Substitutions in a minibinder against Herpetosiphon single-stranded DNA-binding protein

The target was the single-stranded DNA-binding protein from Herpetosiphon.

Target sequence: MASDVNLVVIEGRVVNEPEVKVTLGNTSLTTFRIANHRWIPGGEGREGREEVNFLAVSCWGNVADRVAQRVSKGCKVVVKGRWQVRQWQDAESGQQREGHELVADDVAVTHEPRGAER

Starting binder sequence: SERRERFEEMIRQFREFEEQLDEMEEEFRRNGGDEEMEEQLDEFEEQFLEFLEQMYELWLEMQE

Modelled complex:
Amino acid sequence: MASDVNLVVIEGRVVNEPEVKVTLGNTSLTTFRIANHRWIPGGEGREGREEVNFLAVSCWGNVADRVAQRVSKGCKVVVKGRWQVRQWQDAESGQQREGHELVADDVAVTHEPRGAER
Amino acid sequence: SERRERFEEMIRQFREFEEQLDEMEEEFRRNGGDEEMEEQLDEFEEQFLEFLEQMYELWLEMQE
Repeated sequence: MASDVNLVVIEGRVVNEPEVKVTLGNTSLTTFRIANHRWIPGGEGREGREEVNFLAVSCWGNVADRVAQRVSKGCKVVVKGRWQVRQWQDAESGQQREGHELVADDVAVTHEPRGAER
Repeated sequence: SERRERFEEMIRQFREFEEQLDEMEEEFRRNGGDEEMEEQLDEFEEQFLEFLEQMYELWLEMQE
């Protein structure tokens, strides 16, 4: 049975050093967050304005390994992947929690800052 | 609120930082990269990275 379409392509600036780990199934996982800039147009005499959204990105397997080697804080990237909703129960409170993330099929670095991490 | 007002100002500054960085890097590439220009670029990039961290931390505080 074929999956429904789920494709996200989004550009942003990496705001933290990617976090790298290996899961219980011995799969690499790399995570980071991007700041996505957008212009929000005005209407009816209102001025437009800038908005920044912070989006979580997860990378698995070979993508995780490549990102861990090539991506650092301050890089500008284009992420191609899918939108994922995660649900879990908080171990201490018992509350149902919901999170959103982009699961990357590819991450392209479009700009690297010079001398990051000096 | 003070946090929201500061965050909105940081959003405006973010675009200015990116534009300035692009201009400085283009100038550096065009001029062959003398040492003084390289130091100015490195310092500006460091300020930009600190700015990104500060903006993100403020955003986290605003999320609860």

All structures and changes in binding described here were computed predictions, and none was checked by experiment.

Round 1 tried Met55Ile in the binder's second helix. The predicted grip on the target neither tightened nor loosened appreciably, so the starting design remained the baseline. Neither version could be placed on the target with confidence, which left no contacts to compare.

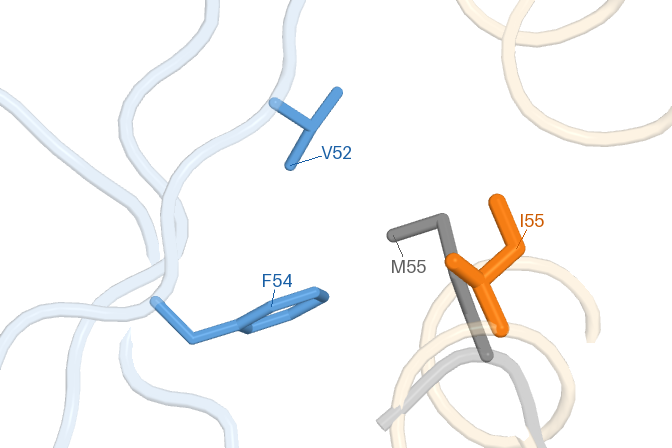
Met55Ile with target Val52 and Phe54, showing the old side chain in gray, the new one in orange and the target residues in blue. Each close-up shows one of several predicted models, with close polar atoms joined by dashes; a bond that most other predictions lack is treated as absent in the text.

Round 2 swapped Met55Phe into the baseline, and the change boosted predicted binding. The binder now took up a well-defined position, with Phe55 resting against target Val52 and Phe54. A broad aromatic ring probably covered this hydrophobic patch better than flexible methionine or short, branched isoleucine could. The substitution was carried forward.

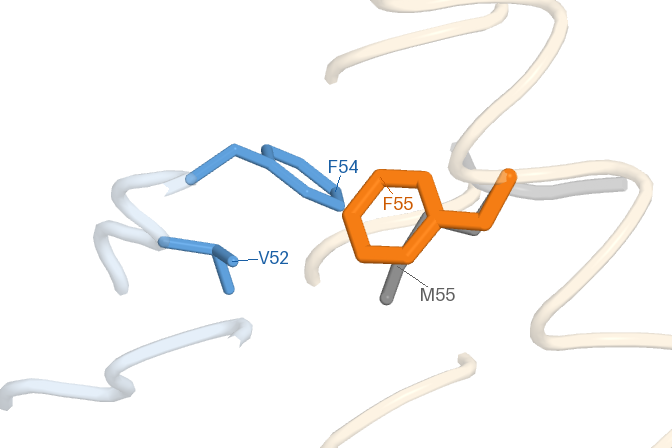
Met55Phe beside target Val52 and Phe54.

Round 3 tested Gln47Lys + Leu49Asp + Tyr56Glu, which the modeling suggested would loosen binding greatly. In the baseline, binder Gln47 had no stable contact, Leu49 lay against target Lys73, and Tyr56 touched target Val15, Asn16, Arg33 and Phe54 while hydrogen bonding to Arg33. The variant had no reliable placement and was dropped. Losing the tyrosine ring was a plausible cause, though the three substitutions were not separated.

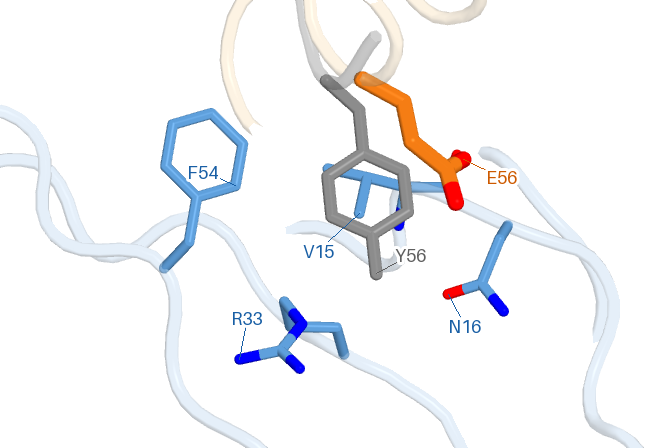
Tyr56Glu, overlaid on the earlier design's pose, with target Val15, Asn16, Arg33 and Phe54.

Carrying Glu46Trp in round 4, the design was predicted to be a weaker binder than the baseline. Binder Glu46 had leaned on target Arg118 and formed a salt bridge with it, whereas the tryptophan found no lasting partner. The bulky ring apparently offered nothing in exchange for the charge pair, and it was not kept.

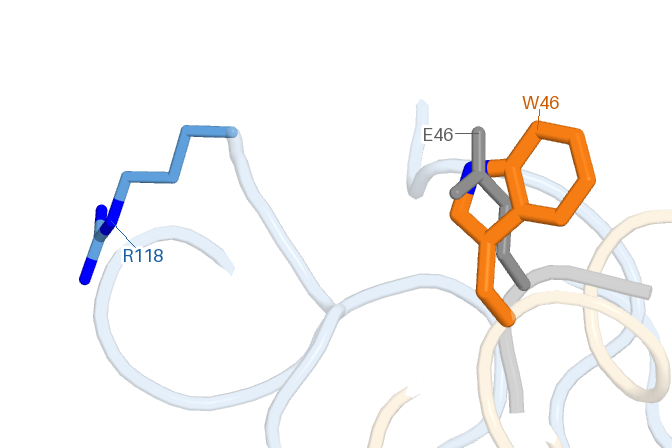
Glu46Trp with target Arg118.

Round 5 tried Glu46Lys at the same position, and the computed grip was about the same as the baseline's. The salt bridge to target Arg118 disappeared, and the lysine only grazed target Gly115. Loss of that bridge was therefore unlikely to explain the tryptophan result by itself, and the position may simply have suited a flexible, polar side chain of either charge. The binder kept Glu46.

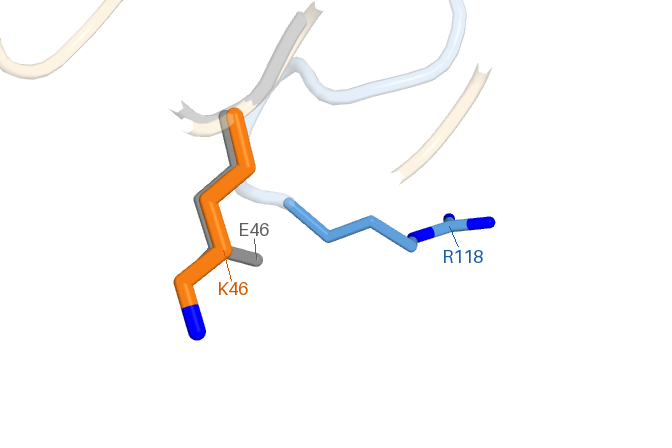
Glu46Lys with target Arg118.

In round 6, Ile11Ala + Arg12Ala in the first helix improved predicted binding. Binder Ala11 still met target Glu50 and Val52, as the isoleucine had, and Ala12 brushed Glu50 where the arginine had made no consistent contact. Farther along the helix, binder Glu18 gained a hydrogen bond to target His37. Small, helix-favoring side chains may have let this helix settle more comfortably, but neither alanine could be credited alone. Both entered the baseline.

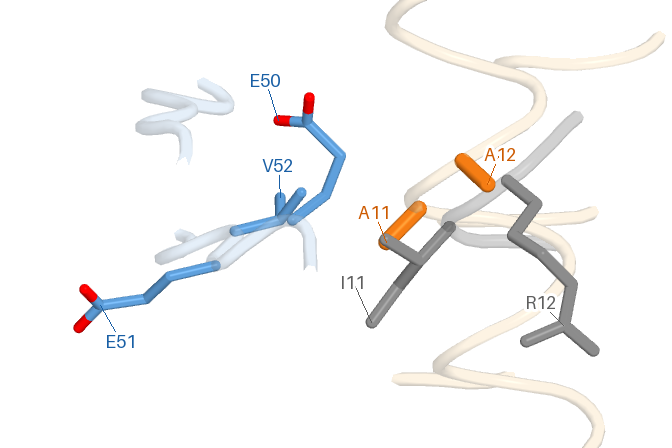
Ile11Ala + Arg12Ala with target Glu50, Glu51 and Val52.

For round 7, the modeled complex suggested that Glu25Gln + Phe28Tyr left binding essentially unchanged. Binder Glu25 had touched and hydrogen bonded to target His111, while Gln25 only skimmed His111 and Glu112. The new hydroxyl at binder position 28 came with a hydrogen bond to target Arg114, which the phenylalanine had hardly reached. Elsewhere, binder Arg15 gained contact with target Trp39, and binder Glu45 lost its packing against Arg114. The gains and losses seemed to cancel, and the baseline stood.

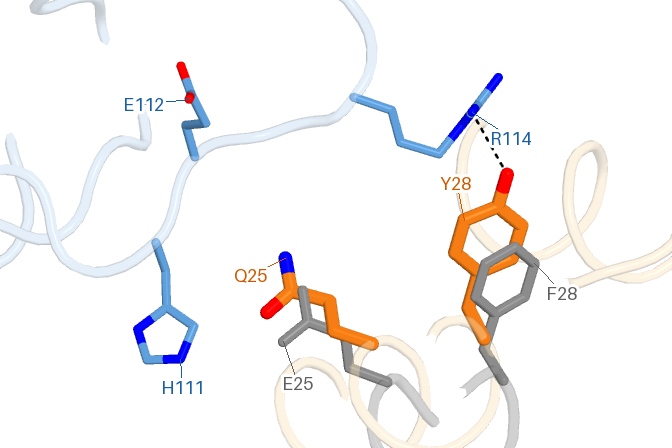
Glu25Gln + Phe28Tyr with target His111, Glu112 and Arg114.

With Asp42Arg + Glu45Asn + Tyr56Asp in round 8, the design was expected to bind far more weakly than the baseline. Binder Asp42 had formed a salt bridge with target Arg114, and Glu45 had sat against target Pro113 and Arg114, hydrogen bonding to the latter's backbone. Binder Tyr56 had covered the patch around target Arg33 and Phe54. The variant lost any dependable binding position and was discarded. Charge repulsion near Arg114, a shorter side chain at 45 and removal of the ring could each have contributed.

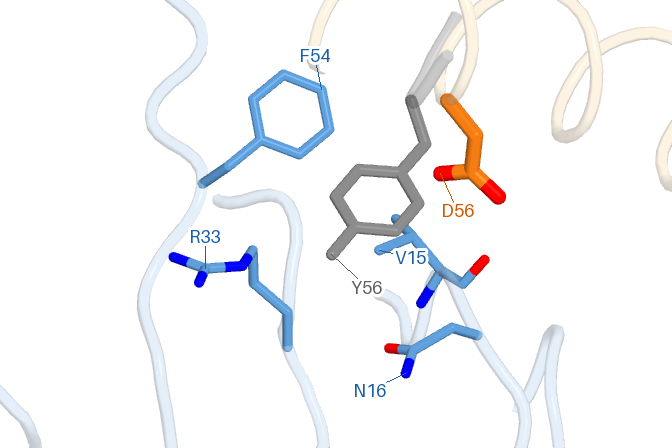
Tyr56Asp, overlaid on the earlier design's pose, with target Val15, Asn16, Arg33 and Phe54.

Round 9 introduced Phe14Asn + Leu41Ile + Leu49Gln, and the predicted grip tightened greatly. Binder Phe14 had contacted target Arg13, Ala35, His37 and Val52, of which Asn14 kept only Val52. Binder Ile41 stayed against target Arg114, and position 49 shifted from target Lys73 to Gly74.

Several other contacts rearranged. Binder Arg15 met target Trp39, Glu18 exchanged its hydrogen bond to target His37 for packing, and Glu25 gained a salt bridge with target Arg114. That arginine lost its bridge to binder Asp42 and its packing with Glu45. Removing a bulky ring may have let the helices seat differently, but the contacts did not clearly explain so large a gain or assign it to one substitution. All three were carried forward.

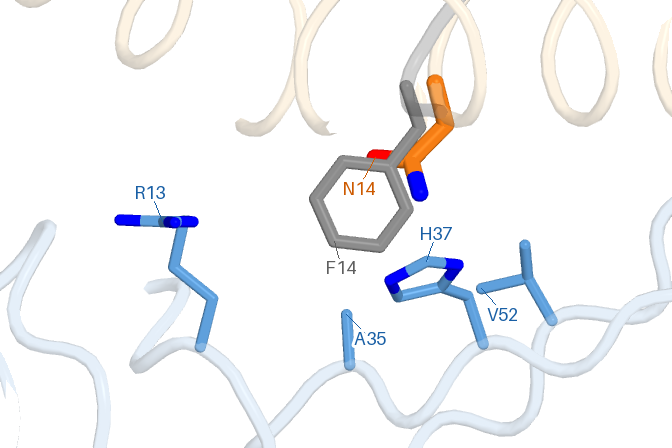
Phe14Asn with target Arg13, Ala35, His37 and Val52.

Swapped into this baseline in round 10, Glu18Asp impaired predicted binding. The aspartate preserved the salt bridges to target Arg13 and Lys76 and hydrogen bonded to His37 instead of packing against it, while binder Asn14 lost touch with target Val52. Reaching the same partners with a side chain one carbon shorter may have pulled the helix out of its preferred position. The glutamate was retained.

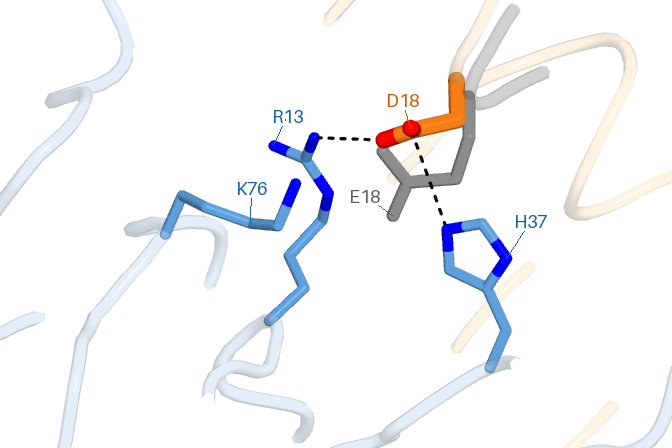
Glu18Asp with target Arg13, His37 and Lys76.

Round 11 tested Leu21Glu, which loosened binding according to the modeled complex. Binder Leu21 had made only glancing contact with target Arg13. The glutamate formed a salt bridge with that arginine and also touched and hydrogen bonded to target His111, but binder Glu25 lost its own hydrogen bond to the histidine. The new acid may have competed with its neighbor, or paid more to shed water than its contacts returned. It was not adopted.

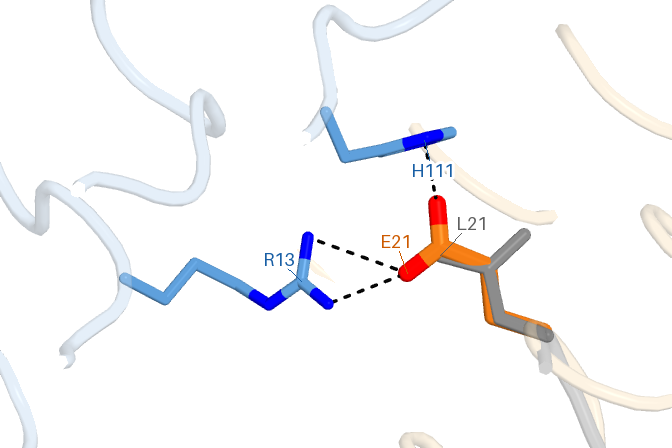
Leu21Glu with target Arg13 and His111.

Carrying Leu21Met + Glu25Tyr + Phe55Asp in round 12, the binder was predicted to be far weaker than the baseline. The substitutions replaced the lightly engaged Leu21, the acid that held target His111 and Arg114, and the ring that covered target Val52 and Phe54. No trustworthy complex emerged. Given round 2, putting a charge on that hydrophobic patch was a likely contributor, although the other two changes could not be excluded. The baseline stayed as it was.

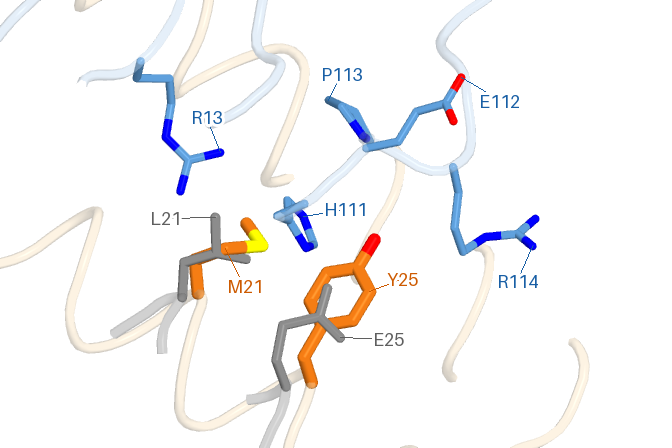
Leu21Met + Glu25Tyr with target Arg13, His111, Glu112, Pro113 and Arg114.

In round 13, the computed grip of the Glu18Asn + Met37Val variant loosened. Binder Asn18 still lay against target His37 but, being neutral, lost the salt bridges to Arg13 and Lys76. Binder position 37 had no persistent target contact in either form. Binder Leu52 picked up target Ala35, while Glu25 lost its packing with target His111 and its bridge to Arg114, and Ile41 also left that arginine. The missing charge at 18 seemed the likelier cause, and neither substitution was kept.

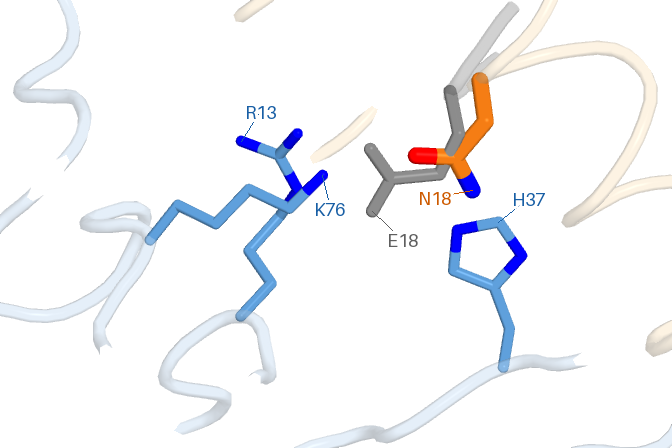
Glu18Asn with target Arg13, His37 and Lys76.

Round 14 put Glu25Gln + Tyr56Glu into the baseline, which severely impaired predicted binding. Binder Gln25 held on to target His111 but lost the salt bridge to Arg114. Binder Glu56 still touched target Val15, Arg33 and Phe54, with a salt bridge to Arg33 replacing the tyrosine's hydrogen bond. Binder Glu53 gained contact with target Lys73, while Ile41 parted from target Arg114 and Trp59 from target Arg33.

The new charge pair was probably a poor replacement for an aromatic surface. Glu25Gln had been tolerated in round 7, but with a different accompanying change and before its position bridged to Arg114, so it may have shared the blame here. The pair was dropped.

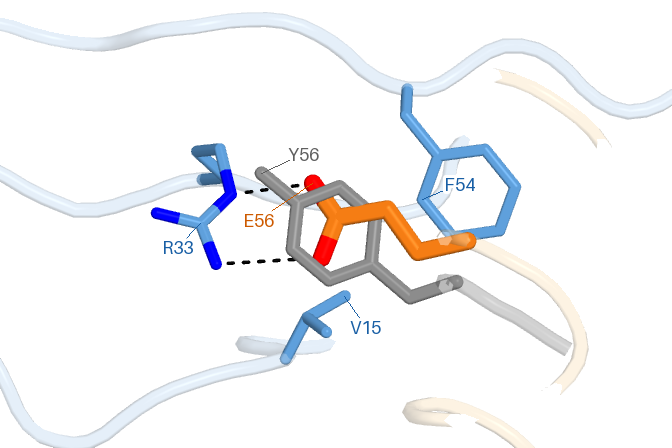
Tyr56Glu with target Val15, Arg33 and Phe54.

For round 15, the model suggested that Glu45Gln loosened binding relative to the baseline. Binder Glu45 had hydrogen bonded to target His111 and the backbone of Arg114, and the glutamine kept only the contact with Pro113. Binder Leu52 gained target Phe54, but Ile41 and Trp59 again lost their respective contacts with target Arg114 and Arg33. A carboxylate, with two accepting oxygens, apparently suited this spot better than an amide of similar size, so Glu45 stayed.

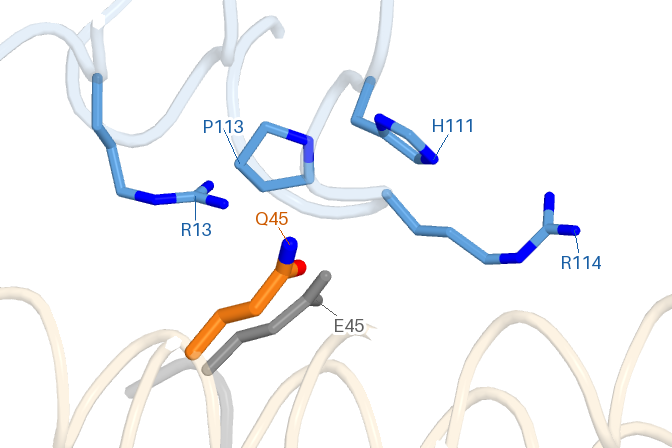
Glu45Gln with target Arg13, His111, Pro113 and Arg114.

With Leu52Arg in round 16, the design was computed to be a far weaker binder than the baseline. Binder Leu52 had nestled against target Arg13 and Val15, and the arginine variant could not be positioned reliably. A long, positive side chain probably fitted badly between a like charge and a hydrophobic valine. The substitution was rejected.

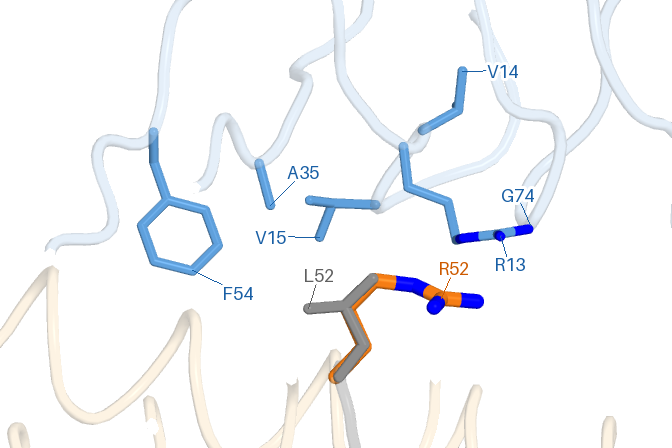
Leu52Arg with target Arg13, Val14, Val15, Ala35, Phe54 and Gly74.

The best design overall was the one from round 9, carrying Ile11Ala + Arg12Ala + Phe14Asn + Leu41Ile + Leu49Gln + Met55Phe. It had a confidently modeled interface and was predicted to bind far better than the starting design.

Final binder sequence: SERRERFEEMAAQNREFEEQLDEMEEEFRRNGGDEEMEEQIDEFEEQFQEFLEQFYELWLEMQE

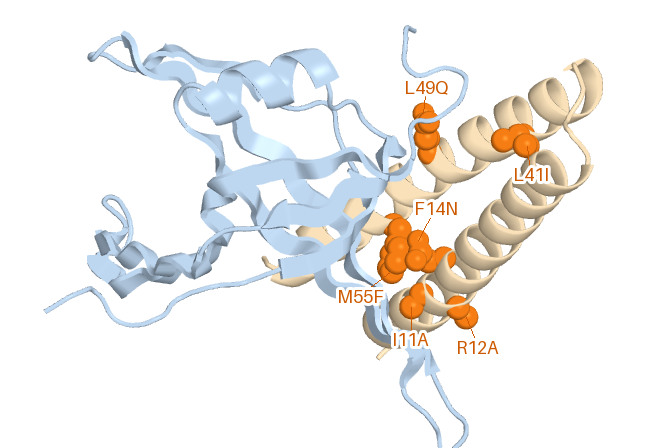
The whole final complex, with the target in pale blue, the binder in pale orange and the side chains that differ from the start as orange spheres.

Taken together, the predictions favored a binder that laid hydrophobic and aromatic side chains from its second helix across the target's strands. Binder Phe55 covered target Val52 and Phe54, where a ring did better than methionine or isoleucine. Binder Leu52 sat on target Arg13 and Val15, with Phe48 also against that arginine, and binder Tyr56 and Trp59 met target Arg33 and Phe54. Every variant with a charge at binder position 52, 55 or 56 fared far worse, although only Leu52Arg was tested alone.

Beside that patch, the predictions favored glutamates facing the target's basic residues and hydrogen bond donors. Binder Glu18 bridged target Arg13 and Lys76 and appeared to need both its charge and its length. Binder Glu45 engaged target His111 and the Arg114 backbone better than glutamine did, and Glu25 reached the same two residues, though it was never changed alone. Smaller side chains at binder positions 11, 12 and 14 were favored as parts of combined changes, as were Ile41 and Gln49. The models argued against tryptophan at binder position 46 and an extra acid at 21, where additional contacts still came with weaker predicted binding.